Researcher: The target is a putative acyl-CoA thioester hydrolase from Hyphomicrobiales. The site is a patch of strands and their adjoining loops, and the binder is a nanobody.

Target sequence: MDASAAALPLVRTLTLPSEANLNGGVFGGWIMAELDKAAGLLGMRRARGACSTVAVENLRFLAPLRVGEEFSIYGEVESVGRSSMRLKLDGFAASPSGGEQRRVVEALFVSVALDADGRSRPVP

Starting nanobody: QLQLVESGGGLVQAGGSMRLSCAASGTIINYEMGWHRQAPGKQRELVAKIFMTNPDYDDSVKGRFTISRDNTKNTVYLQMNSLKVEDTAVYYCAALDLVSDDPDYWGQGTQVTVSS

Computed backbone of the complex, before any changes:
């Protein structure tokens, strides 16, 4: 992705020692929580309102994420059903001082658009 | 492929109550479940649906009908109270697969007849 066409990440954060496992990597649970936050942001934007995660599919940890790295999550709406959205997410690690990103996690989130009362509604 | 079988229909007097059941051939936890009805000569219409534990009702039945689900028995219910002659219809159980983006699964239907 060149700089003139670069998409903004849904999440960009620095990994901290509090997220560490015993080997200096980052706990998978923390990564999953960041993916859910990213899915929530993307889903709420697409649905123009609240949404709820109903499934996570094809979650794969592709490479280690280490403490002290920048973690960025990008996403796109893969498809839209009647009330559901399939949200494709990719997570990347990079040195916080710059350099190439490497893909460390991928997942597909299924979210349902909600009205103000928590009932399912059509995705606009 | 999910199969749905309705039961509990029949003849009831106006003002009476009836409970419909819908048994599914597999797990329903990832489905939005619902009841539709079709009166003679009319199009099928949504009566009630339930997303997780959140029900939603057509205005014509609100306050009289209650949809519920038991995910451990893979069963959905429609409790119908204060029945009116205009509730007479074939009632169909429906399932919308929230994960795989929407084949609707339908039961065979069960007849509900409300006599005056």
């Amino acid at each position: 992705m060149d700089a003139s066409a670069a998409a903004l990440p849904l999440v960009r954060t620095l990994t901290l020692p509090s997220e560490a496992n015993l080997n200096g990597g980052v706990f998978g649970g923390w990564i999953m929580a960041e993916l859910d936050k990213a899915a929530g942001l993307l889903g709420m934007r697409r649905a123009r309102g609240a949404c709820s995660t109903v499934a996570v599919e094809n979650l794969r940890f592709l490479a280690p994420l280490r403490v002290g790295e920048e973690f960025s999550i990008y996403g796109e709406v893969e498809s839209v059903g009647r009330s559901s959205m399939r949200l494709k997410l990719d997570g990347f690690a990079a040195s916080p001082s710059g350099g190439e990103q490497r893909r460390v996690v991928e997942a597909l989130f299924v979210s349902v658009a909600l009205d103000a009362d928590g009932r399912s509604r059509p995705v606009p | 492929q999910l199969q749905l079988v309705e039961s509990g229909g029949g003849l009831v007097q106006a003002g009476g109550s009836m409970r419909l059941s819908c048994a599914a051939s597999g797990t329903i936890i990832n489905y939005e479940m619902g009841w539709h009805r079709q009166a003679p000569g009319k199009q099928r219409e949504l009566v009630a649906k339930i997303f997780m534990t959140n029900p939603d009702y057509d205005d014509s039945v609100k306050g009289r009908f209650t949809i519920s689900r038991d995910n451990t028995k893979n069963t959905v219910y429609l409790q119908m109270n204060s029945l009116k002659v205009e509730d007479t219809a074939v009632y169909y159980c429906a399932a919308l697969d929230l994960v795989s983006d929407d084949p609707d699964y339908w039961g065979q239907g069960t007849q509900v007849t409300v006599s005056s």

Modeller: All structures and binding outcomes here are predicted by a model, not measured. Numbering is sequential along each chain, with no antibody scheme.

Researcher: How does the first round, K49Y+F51V+D56E in the binder's CDR2 loop, compare with the start?

Modeller: It ranks worse. Neither design is placed on the target with confidence, so contacts cannot explain the difference.

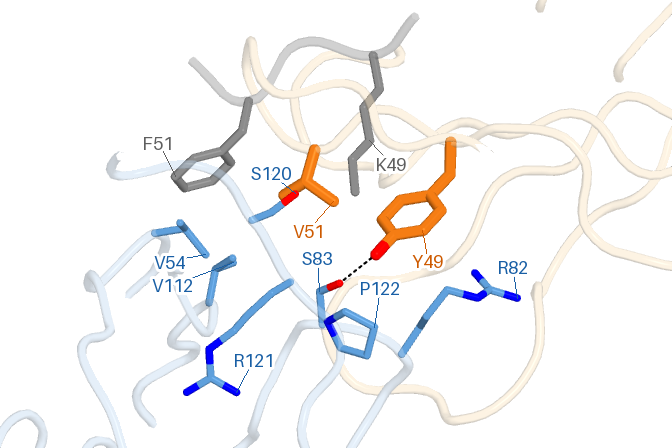
F51V and K49Y near target V54, V112 and S120, with old side chains gray, new ones orange and target residues blue. Each close-up shows one of several predicted models, with close polar atoms joined by dashes; the discussion ignores those that don't recur across predictions.

Researcher: What about E32D+F51V+L96I, one edit in each CDR?

Modeller: That scores below the start. It shortens an acid, removes a ring and reshapes a hydrophobic side chain, but there is again no reliable pose to interpret.

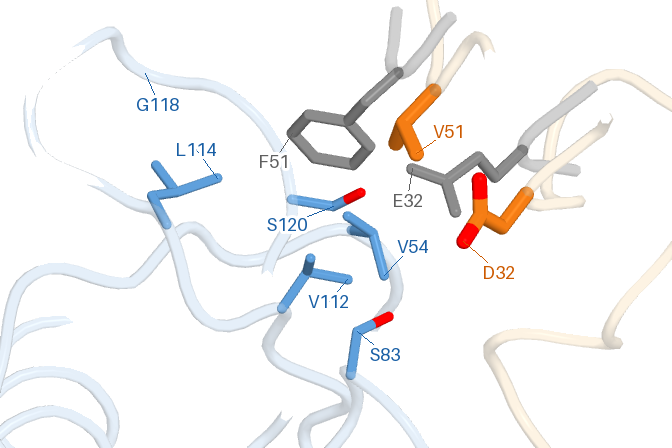
F51V and E32D near target V54, V112 and S120.

Researcher: And D104L, in CDR3?

Modeller: The calculation disfavors it, so the start stays. Leucine removes a negative charge, and the binder's placement remains uncertain.

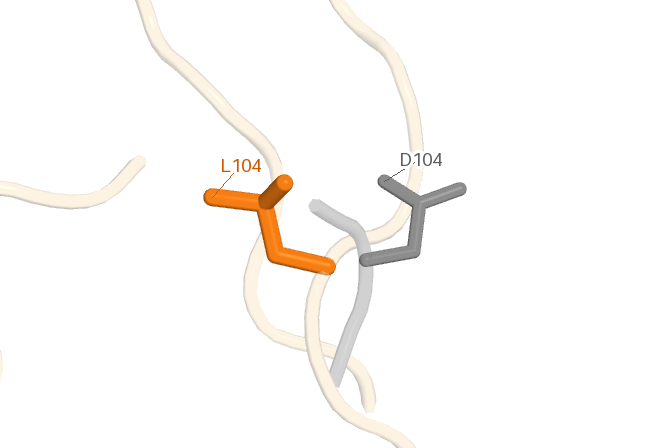
D104L, with the old binder laid onto the new pose and no target residue close enough to draw.

Researcher: What does M52R do in CDR2?

Modeller: It ranks better and becomes the best design so far. A confident pose appears, with binder R52 hydrogen bonding to target S52 and the backbone of target T53. Arginine offers donors that methionine lacks, which plausibly anchors the loop against this strand.

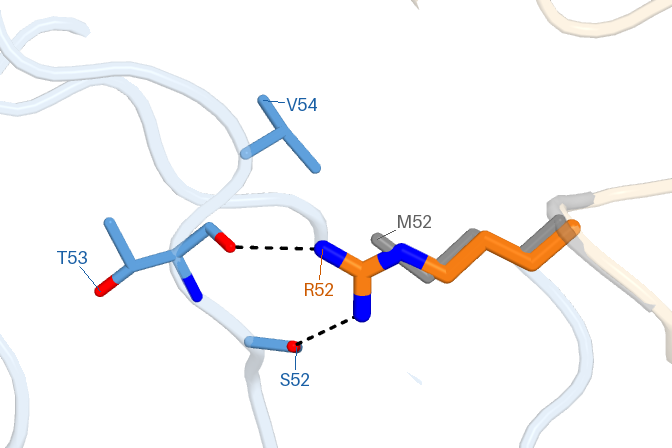
M52R beside target S52, T53 and V54.

Researcher: With R52 carried forward, how does V99Q in CDR3 fare?

Modeller: It scores far below the best design so far. Valine rests against target A55 while its backbone hydrogen bonds to target R86. With glutamine the pose becomes uncertain, suggesting that a longer, polar side chain suits this nonpolar spot poorly.

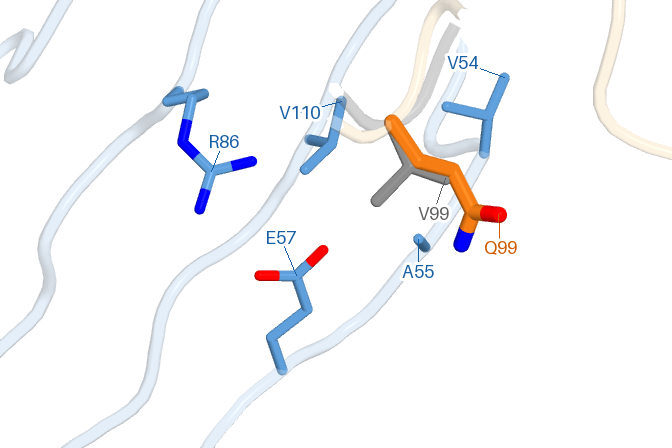
V99Q beside target A55, R86 and V110.

Researcher: And E32Y+F51M+S100W, across the three CDRs?

Modeller: That is far inferior by the score. Beforehand, binder E32 hydrogen bonds to target S120, binder F51 lies against target V54, V112, L114 and S120, and binder S100 just grazes target R86. Afterwards there is no dependable pose, and no single edit can be blamed.

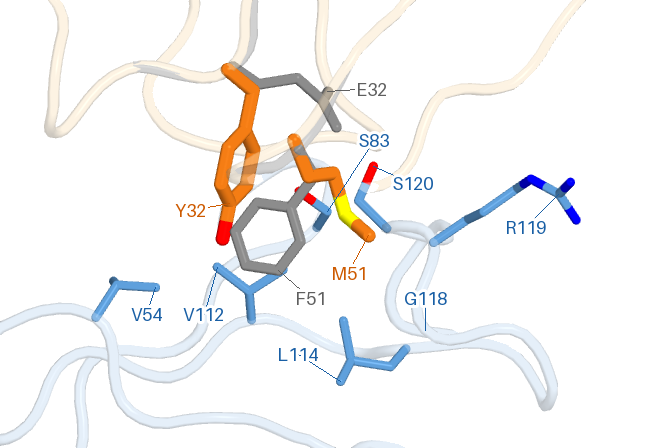
F51M and E32Y laid onto the earlier design's pose, near target V54, V112 and S120.

Researcher: What happens with P55E in CDR2?

Modeller: It ranks far worse. The proline's backbone hydrogen bonds to target R119, whereas the glutamate variant cannot be placed confidently. Proline's rigidity may hold the loop in shape for that bond.

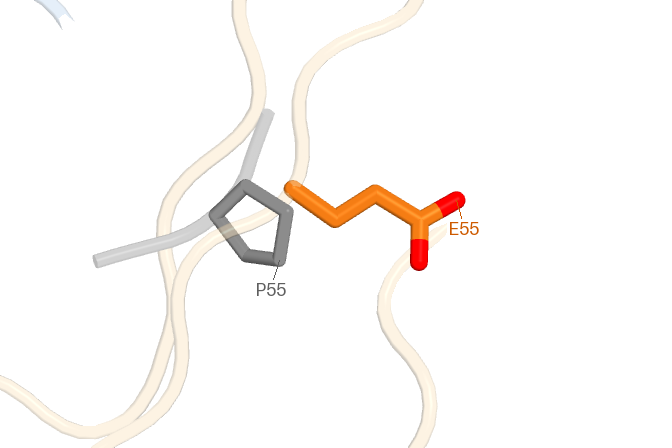
P55E, with no target residue close enough to draw.

Researcher: How about L98T in CDR3?

Modeller: The calculation strongly disfavors it. Leucine sits against target V112, and with threonine the pose is unresolved. A shorter, more polar side chain probably covers that hydrophobic surface less well.

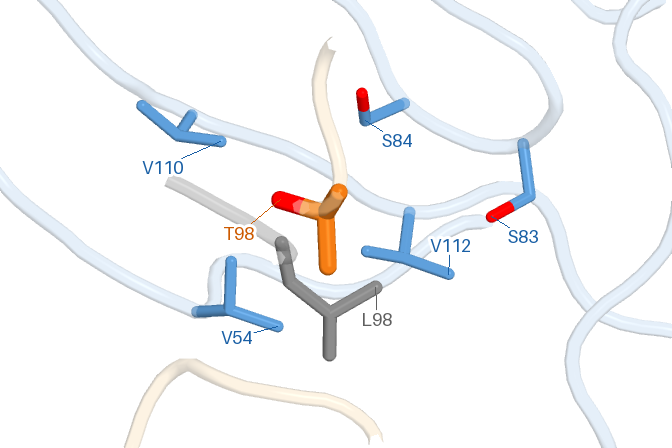
L98T near target S84, V110 and V112.

Researcher: Where does K49Q+N54M+D56E, all in CDR2, land?

Modeller: Far below the best design so far by the score. Binder K49 hydrogen bonds to target S120. Binder N54 lies along target G118 and R119, bonding to the glycine's backbone, and binder D56 forms a salt bridge with that arginine. The variant has no trustworthy pose, and the edits' effects cannot be separated.

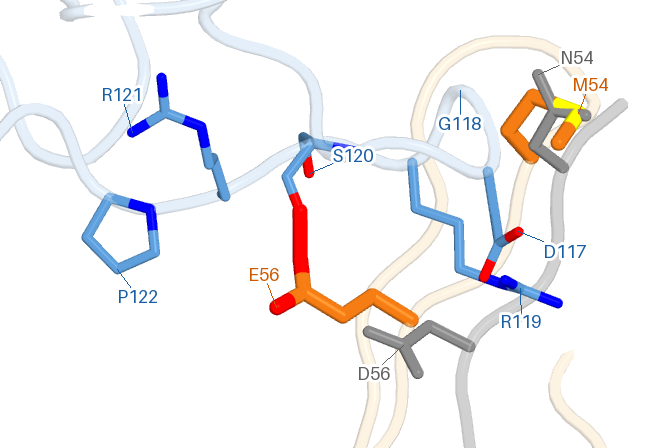
N54M and D56E near target G118, R119 and S120.

Researcher: What of N54Q+L96H+P103Q, spanning CDR2 and CDR3?

Modeller: It is superior by the score, and all three edits carry forward. Binder Q54 still lies along target G118 and R119, but its hydrogen bond moves to the backbone of target D117. Where binder L96 only brushes target R82 and S83, histidine packs against R82 and hydrogen bonds to it. Binder position 103 makes no consistent contact either way. The histidine may be what helps, but this round does not isolate it.

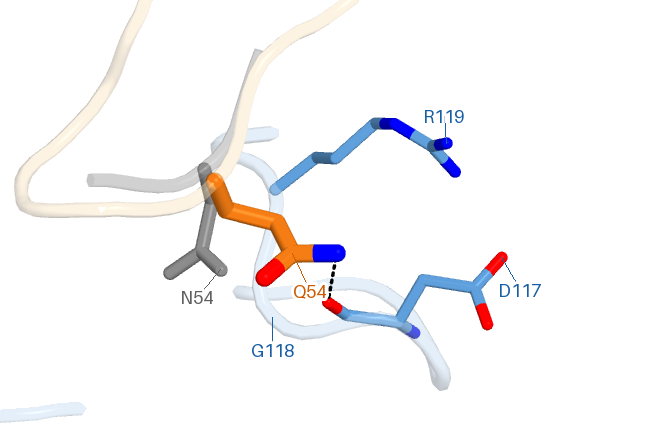
N54Q beside target D117, G118 and R119.

Researcher: On that design, what does F51Y do in CDR2?

Modeller: It ranks worse. Either ring contacts target V54, V112 and L114, so the added hydroxyl may be unwelcome on this hydrophobic patch. CDR3 contacts also shift: binder D101 settles against target G81 and R82, taking over a hydrogen bond to the R82 backbone from binder D102.

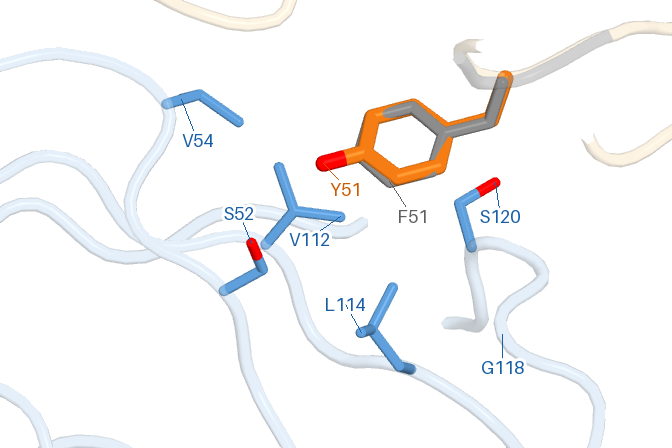
F51Y beside target V54, V112 and L114.

Researcher: And E32M+D56T+D104A?

Modeller: That is heavily disfavored by the calculation. It removes an acid from each CDR: E32 hydrogen bonds to target S120, D56 leans on target R119, and D104 forms a salt bridge with target R82. The pose becomes uncertain. Losing negative charge near these arginines is a plausible cause, though each edit's share is unknown.

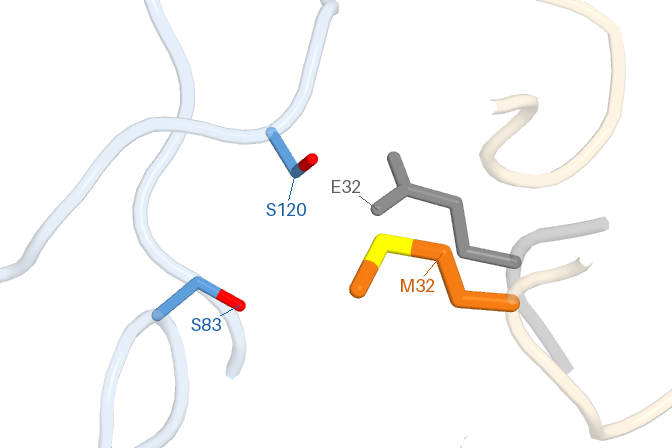
E32M near target S83 and S120.

Researcher: How does Q54H in CDR2 compare?

Modeller: It scores about level, so glutamine stays. Histidine makes the same hydrogen bond to the backbone of target D117 and the same packing against target G118 and R119.

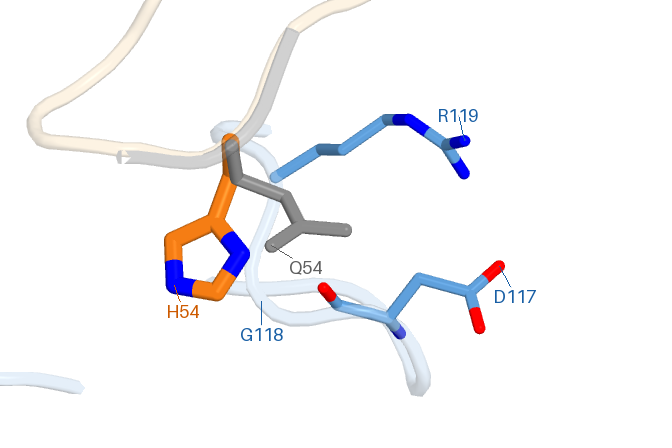
Q54H beside target D117, G118 and R119.

Researcher: And Q54N, restoring the starting residue?

Modeller: The ranking is essentially unchanged, and Q54 is kept. Asparagine retains the packing and moves the hydrogen bond back to the backbone of target G118. This suggests that the earlier gain comes from L96H, P103Q or both.

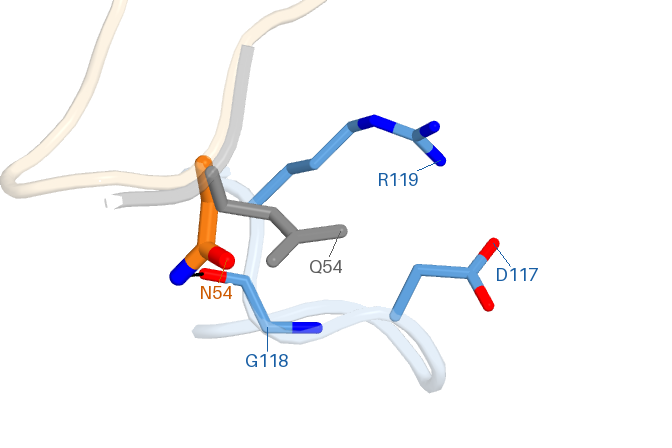
Q54N beside target D117, G118 and R119.

Researcher: What about Q54W?

Modeller: It ranks far worse. Glutamine's contacts with the target loop from D117 to R119 give way to an uncertain pose. Tryptophan is probably too bulky where smaller polar side chains fit.

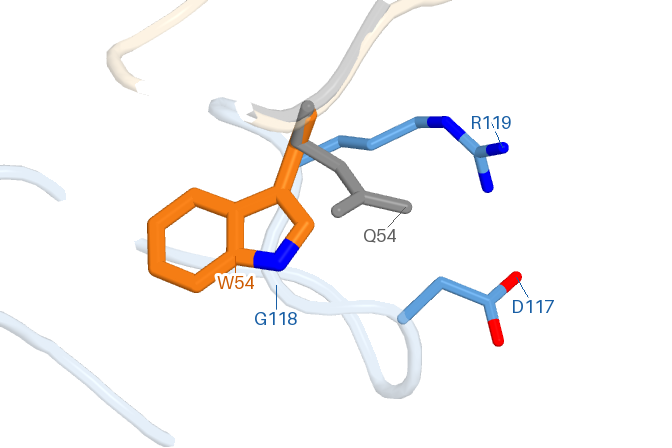
Q54W beside target D117, G118 and R119.

Researcher: How does K49N+H96E+Q103W fare, in CDR2 and CDR3?

Modeller: It is much inferior by the score, with no reliable placement. In the best design so far, K49 only skims target S120 and Q103 has no steady partner, while H96 packs and hydrogen bonds with target R82. Losing histidine is thus the natural suspect, though the other edits may contribute.

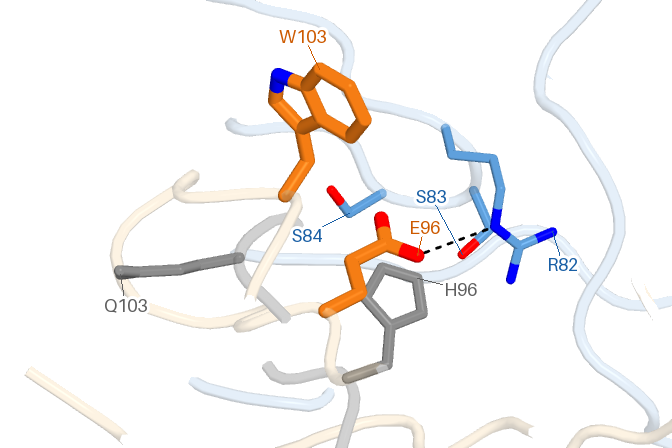
H96E and Q103W near target R82, S83 and S84.

Researcher: What does F51H give?

Modeller: It scores far below the best design so far. Phenylalanine covers target V54, V112 and L114, but histidine leaves the pose in doubt. Its smaller, polar ring seems a poor match for those nonpolar side chains.

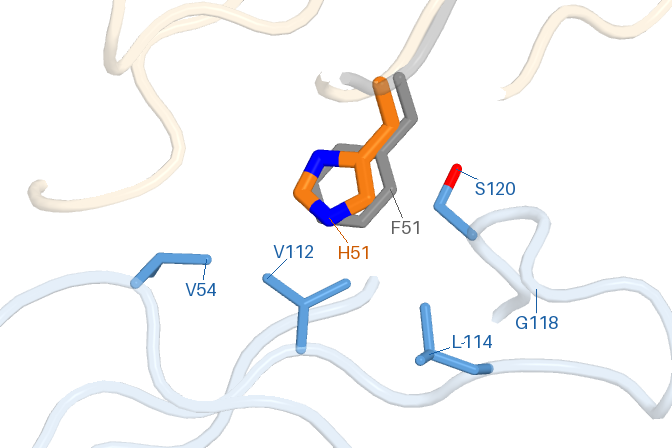
F51H beside target V54, V112 and L114.

Researcher: And F51L?

Modeller: The calculation strongly disfavors it, although a pose persists. Leucine reaches target V112 but loses V54 and L114. Binder V99 also loses target A55, while binder K49 gains hydrogen bonds to target S120. Hydrophobicity alone appears insufficient without a broad ring to span the patch.

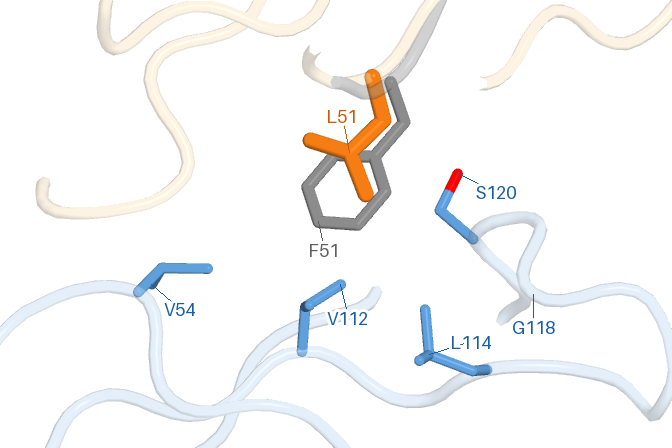
F51L beside target V54, V112 and L114.

Researcher: What happens with D102F in CDR3?

Modeller: It ranks better and is kept. Aspartate lies against target G81 and R82 and hydrogen bonds with target R82 and S84. Phenylalanine gives up those bonds and spreads over target S79, V80, G81 and R86, while binder V99 gains contact with target V110. The broader packing presumably outweighs the lost polar contacts.

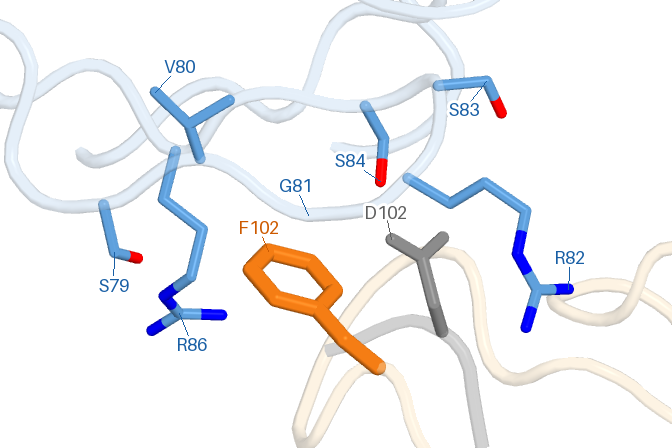
D102F near target S79, V80, G81 and R86.

Researcher: Which design is best overall?

Modeller: The one carrying M52R+N54Q+L96H+D102F+P103Q. It ranks far better than the start, and its predicted interface is moderately confident.

Final sequence: QLQLVESGGGLVQAGGSMRLSCAASGTIINYEMGWHRQAPGKQRELVAKIFRTQPDYDDSVKGRFTISRDNTKNTVYLQMNSLKVEDTAVYYCAAHDLVSDFQDYWGQGTQVTVSS

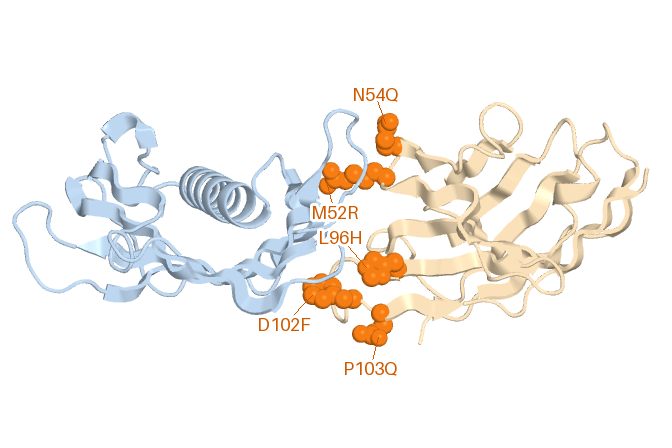
The whole final complex, with the target pale blue, the binder pale orange and side chains that differ from the start as orange spheres.

Researcher: So what does this target want from a binder?

Modeller: The predictions favor nonpolar cover for the strands: binder F51 over target V54, V112 and L114, binder L98 on target V112, binder V99 on target A55 and V110, and binder F102 beside target V80 and R86.

Around that, they favor polar partners. Binder R52 bonds to target S52 and T53, and binder P55 presents its backbone to target R119. Binder position 54 accepts asparagine, glutamine or histidine. The best design also pairs its H96 and D104 with target R82, its D56 with target R119 and its E32 with target S120, though support for these comes mostly from combined edits.

For predicted binding, avoid shrinking or adding polarity to the ring at binder position 51, putting polar side chains at 98 or 99, replacing proline 55 with glutamate, crowding 54 with tryptophan, or removing the acids at 32, 56 and 104 together.